Substitutions in an antibody Fv against an archaeal AsnC/Lrp ligand-binding domain

The target is the transcription regulator AsnC/Lrp ligand binding domain-containing protein from Archaea.

Target sequence: MIFIMFATANPERFADLFHLLRNMNVPEGIKIREKLEIFGKPDVVLVFEAPNEELASSFIEQFGRVSTVTTHLAMRVK

Starting antibody, heavy and light variable domains: VH: EVQLQQSGAELVKPGASVKLSCTASGFIFPRYFFHWVKQRPEQGLEWIGRIYIHDGDTRYDPKFQGKATITADTSSNSAYLQVSSLTSEDTAVYYCARFDKRIGAMDYWGQGTSVTVSS VL: DIQMTQTTSSLSASLGDRVTISCRASQDVDNNLNWYQQKPDGTVKLLIYYTDELQSGVPSRFSGSGSGTDYSLTISNLEQEDVATYFCQQIGYSSSTFGGGTKLEIK

Predicted complex (target, then binder):
Amino acid sequence: MIFIMFATANPERFADLFHLLRNMNVPEGIKIREKLEIFGKPDVVLVFEAPNEELASSFIEQFGRVSTVTTHLAMRVK
Amino acid sequence: EVQLQQSGAELVKPGASVKLSCTASGFIFPRYFFHWVKQRPEQGLEWIGRIYIHDGDTRYDPKFQGKATITADTSSNSAYLQVSSLTSEDTAVYYCARFDKRIGAMDYWGQGTSVTVSS
Amino acid sequence: DIQMTQTTSSLSASLGDRVTISCRASQDVDNNLNWYQQKPDGTVKLLIYYTDELQSGVPSRFSGSGSGTDYSLTISNLEQEDVATYFCQQIGYSSSTFGGGTKLEIK
Repeated sequence: MIFIMFATANPERFADLFHLLRNMNVPEGIKIREKLEIFGKPDVVLVFEAPNEELASSFIEQFGRVSTVTTHLAMRVK
Repeated sequence: EVQLQQSGAELVKPGASVKLSCTASGFIFPRYFFHWVKQRPEQGLEWIGRIYIHDGDTRYDPKFQGKATITADTSSNSAYLQVSSLTSEDTAVYYCARFDKRIGAMDYWGQGTSVTVSS
Repeated sequence: DIQMTQTTSSLSASLGDRVTISCRASQDVDNNLNWYQQKPDGTVKLLIYYTDELQSGVPSRFSGSGSGTDYSLTISNLEQEDVATYFCQQIGYSSSTFGGGTKLEIK
């Protein structure tokens, strides 16, 4: 399953968010596809694969202490 | 190449004002913060303030509030520092530096501009 | 509000030495702590950001460590080009403070 995470940090936490992105905990079963910085808002987009919503939700929790996170199930368009 | 080119040395009289420039090249100027740092002879570095180029938001150390004014012009890729009511305490080298929010640090610095206030 | 203290204002060492420069913050800076090098000609460059992350192009003999209020910069295998003044910095969205600097000389 493909998920897209959007993260927005308070300005005081930008360095914390990007440090976490460089050193994130990636559990077995999670595959990172894209890691992008946005000039504007949201600050970061993370595209990843997970086997189910439970593992996806568990994986994104680490970003919640440094940013506001929203995550969406996505599907490939042909 | 990232470059920050600062304006030339200034010799000014007490009570006057000076406006220093910092011209950027080699990167997308509005994506960065620009900081100004003062260094008096044989002294350490003092943070003056910064501007976020994207929205023009400025912040100053309280010591420089009302003394320094930071501006920018995106059409010329330049940031400016104006220092008013000059005294001998303003004799210093003034640096501009680019701040990268991803790392939380000033990753490129200009060469510095020497300002001498003399009567 | 945050004060940064480098208690050693100058130090002298030999080529090949390992030196450690200390920096103490007046309050927890949550690893948002940087190190800069200022050469004798006035040139300033970033060495270490976020406590221990090495800036691109900086030799691996430079390293940073610390947490909370206590931080340090270590230079291993000291070289002549390392003659400089070293500054720590805390920096946030609205304010920043530098340490007083530590001047390193080769004897």

Whether each set of substitutions strengthened, weakened or preserved binding was judged by computation, on computed structures; nothing was measured. Residues are numbered sequentially along each chain, not by an antibody scheme.

1. The first mutant carried heavy P30L, Y52F and K101W with light Y93F. For this variant, binding to the target probably deteriorated, and by a wide margin, so the starting design remained the baseline. Heavy K101, in CDR-H3, had packed on target F14 and formed a salt bridge with target D43. Light Y93, in CDR-L3, had packed on target P11 and E12. The mutant gave no dependable complex, so its new contacts are unknown. Tryptophan cannot replace lysine's charge, which may have contributed.

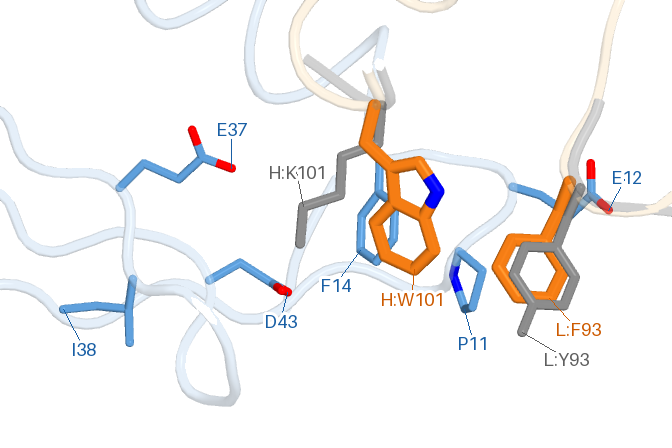
Heavy K101W and light Y93F, laid onto the earlier design's pose, with the old side chains gray, the new ones orange and target residues P11, E12, F14, E37, I38 and D43 blue. The close-ups each come from a single predicted structure, whose polar contacts are dashed; some don't hold up in repeat predictions, and the text doesn't count them.

2. Next came heavy G104P with light Y49K, Y50F and S94G. Against the baseline, this combination likely lost on binding, again heavily, and was dropped. Light Y50, in CDR-L2, had packed on target A15, D16 and H19 and hydrogen-bonded to D16. Phenylalanine keeps the ring but lacks the hydroxyl, so losing that bond is a plausible part of the cost. Proline at heavy 104, in CDR-H3, may also have restricted the loop. No reliable pose separates the four.

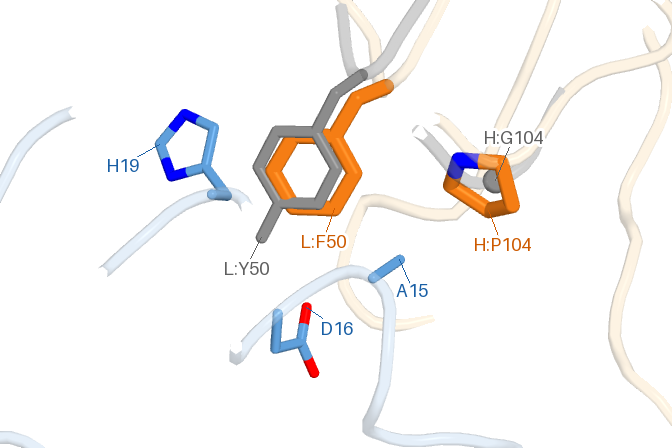
Light Y50F and heavy G104P near target A15, D16 and H19.

3. Heavy P30Y, R31F and Y52F were combined with light D30Q. This mutant was predicted to bind the target about as well as the baseline, which stayed in place. Heavy R31, in CDR-H1, had packed on target F39, and F31 did the same. Tyrosine at heavy 30 and phenylalanine at heavy 52 held no steady contact, while light Q30 stayed only near target D16. An aromatic side chain apparently suits the F39 surface as well as arginine's long chain does.

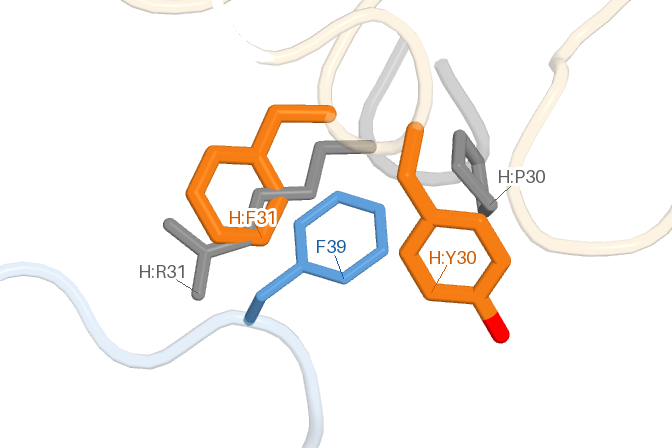
Heavy R31F and heavy P30Y near target F39.

4. Heavy R102K was tested with light Y50H, G92D and Y93R. These substitutions in the binder, when compared with the baseline, produced much looser binding by prediction, and none was kept. Heavy R102, in CDR-H3, had packed on target F18 and E37, paired with E37 through a salt bridge, and hydrogen-bonded to target R22 through its own backbone. Lysine keeps the positive charge, so charge alone does not account for the result. Light D92 and R93 also placed new charges near target E12, but the interface was not confidently modelled.

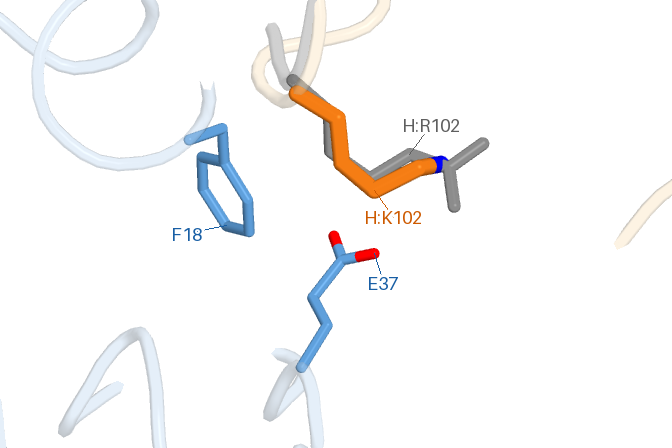
Heavy R102K near target F18 and E37.

5. This mutant paired heavy R31G with heavy H54Y. For the double variant, binding to the target probably persisted unchanged, and the baseline was retained. Glycine left heavy 31 with only slight contact to target F39. At heavy 54, in CDR-H2, histidine had packed on F39; tyrosine packed on both F39 and G40. The larger aromatic ring may have offset the contact lost at 31. Light S94 also gained a backbone hydrogen bond to target E12.

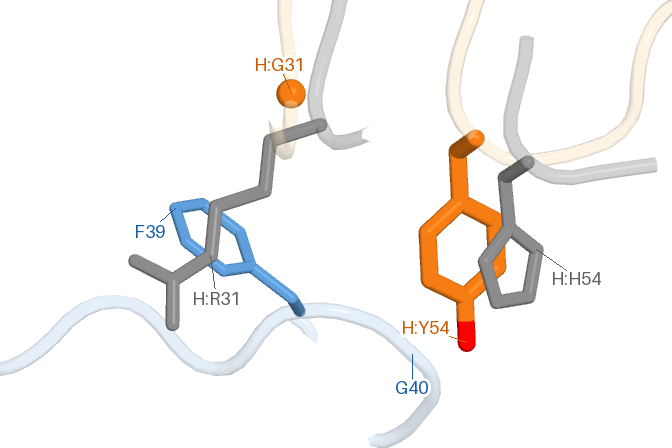
Heavy H54Y and heavy R31G near target F39 and G40.

6. All four substitutions here were in the light chain: Y49R, E53L, Y93F and S94D. Against the baseline, the set likely lost on binding by a large margin, so it was not adopted. Light E53, in CDR-L2, had formed a salt bridge with target R22, which uncharged leucine cannot do. Light D94 also brought a negative charge near target E12. Either could have hurt, but the complex was not predicted with enough confidence to tell.

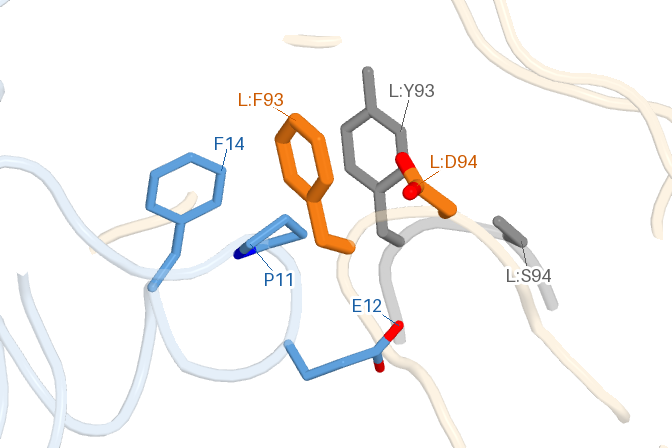
Light Y93F and light S94D near target P11, E12 and F14.

7. Heavy R31E, R102S and G104E were joined by light Y50F. This mutant was predicted to bind the target far worse, leaving the baseline as it was. Serine at heavy 102 is short and uncharged, so it could not keep arginine's salt bridge with target E37. Glutamate at heavy 31 reversed a charge, and Y50F again removed the hydroxyl that had bonded to target D16. With no trustworthy pose, the damage cannot be divided among them.

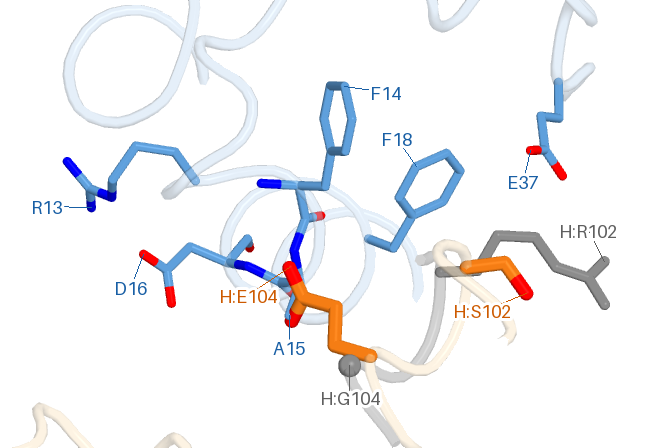
Heavy R102S and heavy G104E, laid onto the earlier design's pose, near target R13, F14, A15, D16, F18 and E37.

8. Heavy R31A and R102F were made with light G92Y and Y93H. Together in the binder, when compared with the baseline, they produced equivalent binding by prediction, and the baseline did not change. Heavy F102 gave up the salt bridge with target E37 but packed on F18, E37, I38 and F39, keeping its backbone hydrogen bond to R22. Light H93 retained only slight contact with E12, and light E53 lost its salt bridge with R22. Heavy R59 gained one with E12. Added hydrophobic packing probably balanced the lost polar contacts.

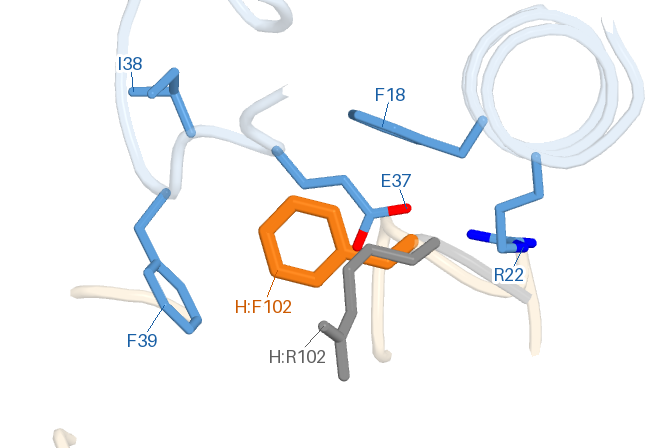
Heavy R102F near target F18, R22, E37, I38 and F39.

9. Heavy F33Y, H54Y and D57E were combined with light I91S. For this variant, binding to the target probably improved, and all four substitutions were carried into a new baseline. Heavy Y33 packed on target F14, where F33 had held no steady contact. Y54 again covered F39 and G40, and unchanged heavy Y52 now hydrogen-bonded to the G40 backbone. Light Y93 lost its packing on P11 and E12. More aromatic contact from the heavy chain is the likeliest reason, though no single substitution can be credited; E57 touched nothing steadily.

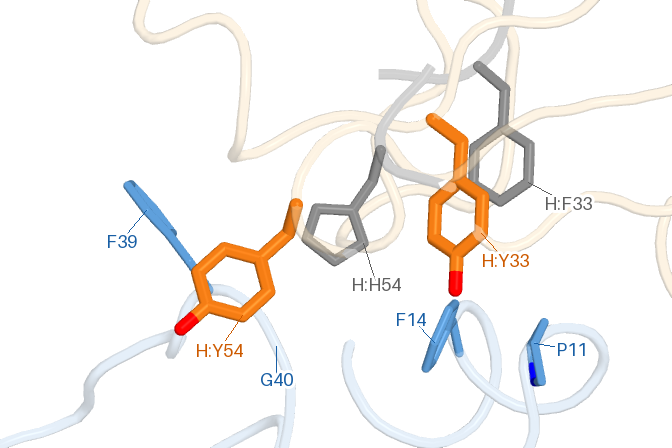
Heavy H54Y and heavy F33Y near target P11, F14, F39 and G40.

10. On the new baseline, heavy Y54F and K101E were tried with light Y50H and S94T. Against it, this mutant likely lost on binding, and the baseline held. The pose shifted. Heavy K101 had reached F14, F18, E37, the I38 backbone and D43 on the target; E101 kept only the packing on F14. Its negative charge is poorly suited to a site containing E37 and D43. Light H50 still hydrogen-bonded to D16 and added H19, and T94 bonded to E12, but these gains did not rescue the mutant.

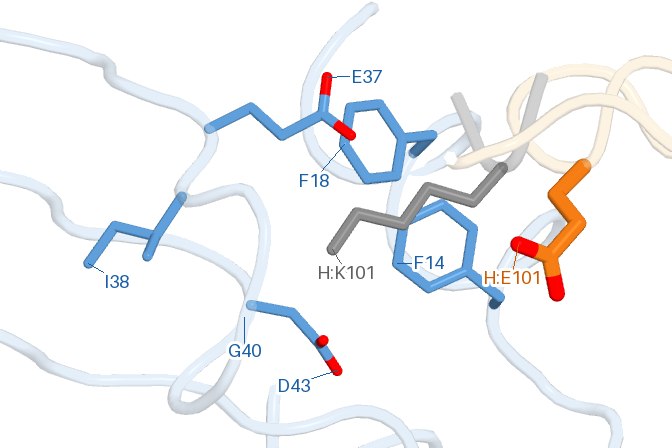
Heavy K101E near target F14, F18, E37, I38, G40 and D43.

11. Only the light chain changed here, with Y50D and S91I. The mutant was predicted to bind the target much worse, so neither substitution was kept. Y50 had packed on target A15, D16 and H19. Aspartate offers no aromatic ring and sets a negative charge beside D16, a likely source of repulsion. S91 had made only slight contact with E12. The complex itself could not be modelled confidently.

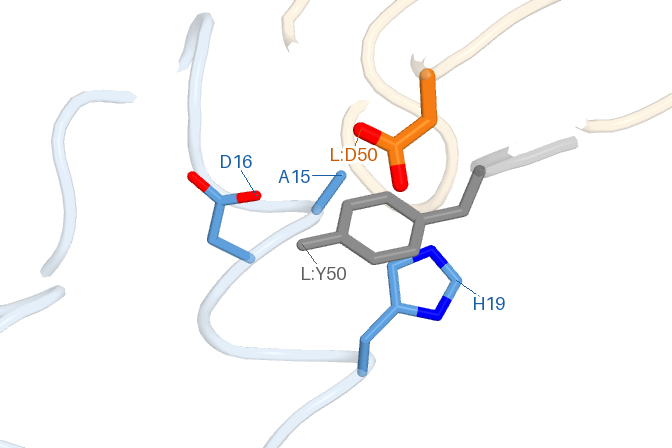
Light Y50D near target A15, D16 and H19.

12. Heavy Y54F and G104N, when compared with the baseline, produced looser binding by prediction, and the baseline stood. F54 still packed on target F39 but lost G40, and neighboring Y52 lost both its packing on G40 and its hydrogen bond to that residue's backbone. N104 gained packing on A15, evidently not enough to compensate. Y54F removes only a hydroxyl, so that group may help hold the arrangement around G40.

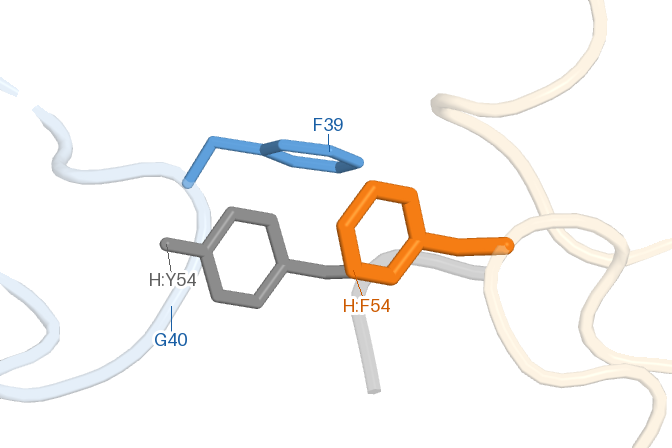
Heavy Y54F near target F39 and G40.

13. Heavy I28P and R50I were made together. For this variant, binding to the target probably deteriorated, and the baseline was unchanged. I28, in CDR-H1, had packed on target F39, and R50, in CDR-H2, on P11. Neither replacement held a steady contact. Proline is smaller than isoleucine and more rigid, which may explain the loss at F39, but the two effects were not separated.

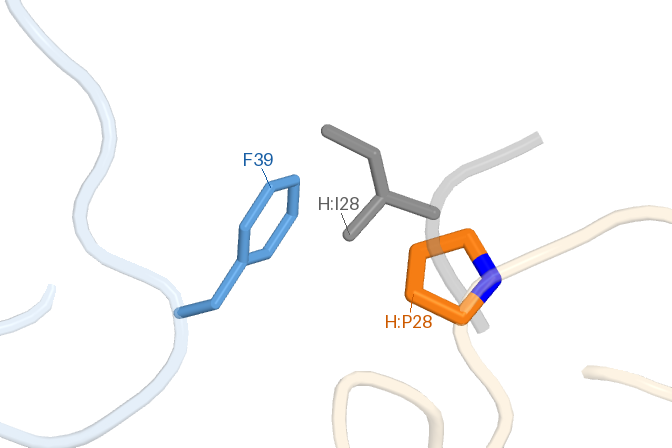
Heavy I28P near target F39.

14. Heavy Y52T, Y54H and R102V were combined with light E53Y. Against the baseline, the mutant likely lost on binding by a wide margin and was set aside. Valine and tyrosine cannot replace the charges that R102 and E53 had offered to target E37 and R22. Threonine also removed the aromatic ring of Y52 beside G40. Several anchors changed at once and no dependable pose emerged, so blame cannot be assigned.

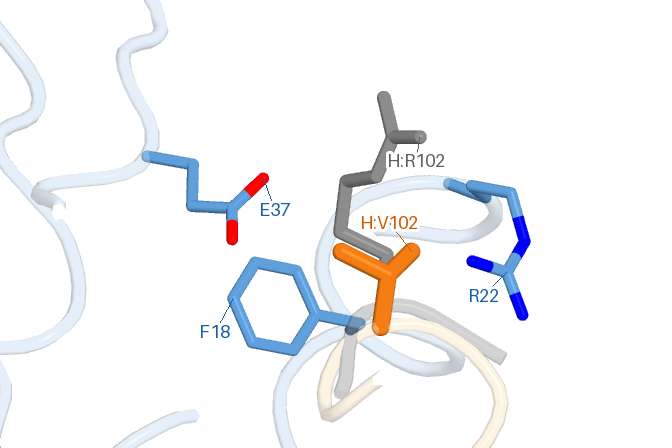
Heavy R102V near target F18, R22 and E37.

15. Heavy Y52G and Y54E were tested with light Y49L and E53T. This mutant was predicted to bind the target far worse, and the baseline was kept. Y52 and Y54 had together packed around target F39 and G40. Glycine has no side chain to do so, and glutamate replaces an aromatic ring with a charge, a poor match for F39. Threonine also ended the E53 charge pairing with R22. The new interface remained unresolved.

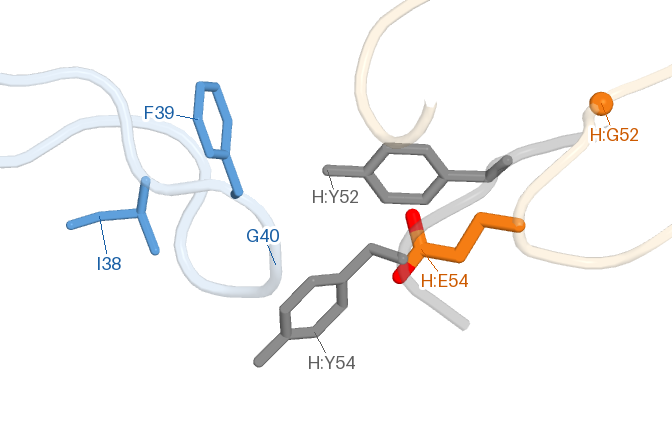
Heavy Y52G and heavy Y54E near target I38, F39 and G40.

16. Heavy R50K and R102N together in the binder, when compared with the baseline, produced much tighter binding by prediction, and both entered a new baseline. K50 formed a salt bridge with target E12, where R50 had packed on P11. N102 gave up the salt bridge with E37 but hydrogen-bonded to it, still packing on F18 and keeping the backbone bond to R22. Heavy R59 also paired with E12, and light D30 with R13. Better-matched charges around E12 and R13 are a plausible cause, though the two substitutions were never separated.

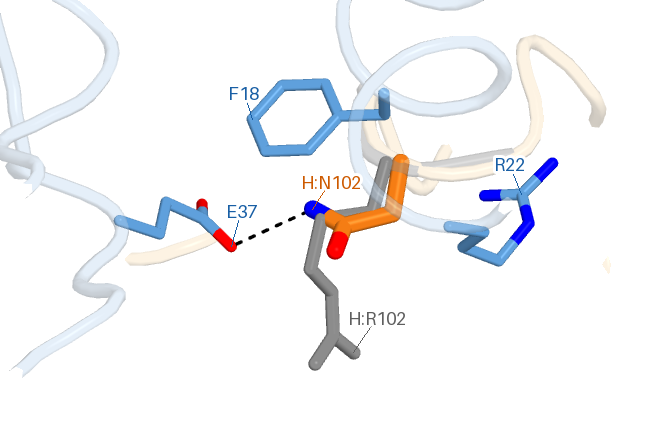
Heavy R102N near target F18, R22 and E37.

17. Heavy G104P and light Y50M were introduced on this latest baseline. For the double variant, binding to the target probably deteriorated sharply, and neither was kept. Methionine can fill space, but it has neither the ring nor the hydroxyl with which Y50 had met target A15, D16 and H19. Proline at heavy 104 may have added strain. No confident complex was available to weigh one against the other.

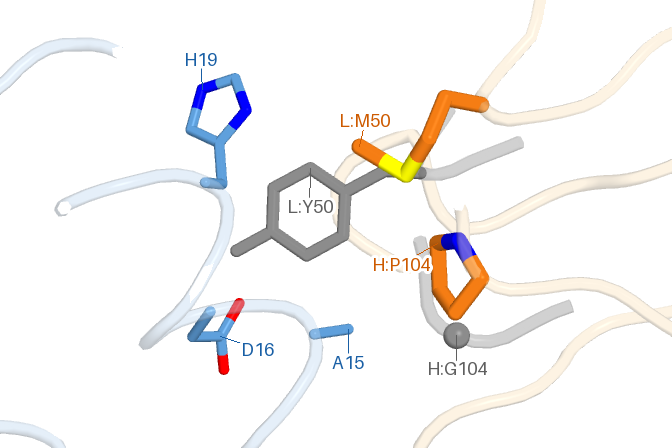
Light Y50M and heavy G104P near target A15, D16 and H19.

The overall best was the mutant from trial 16, predicted to bind far better than the starting design. It carries heavy F33Y, R50K, H54Y, D57E and R102N, and light I91S.

Final antibody, heavy and light variable domains: VH: EVQLQQSGAELVKPGASVKLSCTASGFIFPRYYFHWVKQRPEQGLEWIGKIYIYDGETRYDPKFQGKATITADTSSNSAYLQVSSLTSEDTAVYYCARFDKNIGAMDYWGQGTSVTVSS VL: DIQMTQTTSSLSASLGDRVTISCRASQDVDNNLNWYQQKPDGTVKLLIYYTDELQSGVPSRFSGSGSGTDYSLTISNLEQEDVATYFCQQSGYSSSTFGGGTKLEIK

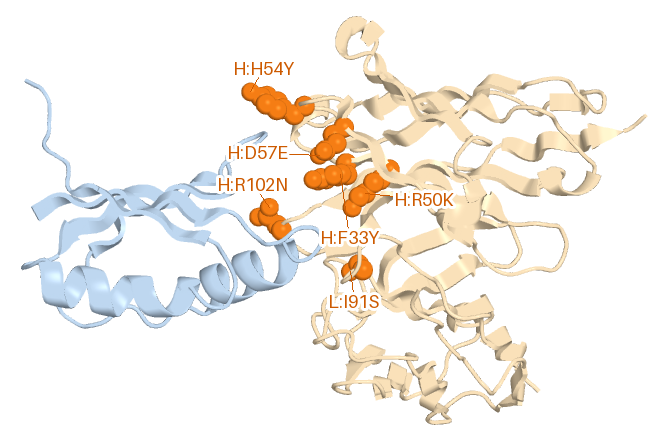
The whole final complex, with the target pale blue, the binder pale orange and the side chains that differ from the start shown as orange spheres.

What this target wants from a binder, as far as the predictions favor, is an aromatic heavy-chain surface flanked by well-placed charges. Tyrosines at heavy 33, 52 and 54 serve F14, F39 and G40, with I28 adding packing on F39. Phenylalanine at 54 accompanied two losses, each alongside other changes. Lysine at heavy 101 suits the acidic D43 and E37; tryptophan and glutamate there both fell in weaker mutants. Lysine at 50 and arginine at 59 answer E12.

Heavy 102 is less simple. Asparagine appeared in the best design and phenylalanine in a tie, while lysine, serine and valine appeared only in heavy losses, always in company. Heavy 31 tolerated phenylalanine, glycine and alanine in mutants that tied, although its arginine pairs with E37 in the final design.

On the light chain, tyrosine at 50 is the safest choice beside A15, D16 and H19: every mutant that replaced it was predicted to be weaker, though never through that change alone. Glutamate at 53 pairs with R22 and is worth keeping, but one mutant tied without that contact. Aspartate at 30 can pair with R13. Avoid proline at heavy 104, present in two large losses, and be wary of adding negative charge near D16, E37 or D43.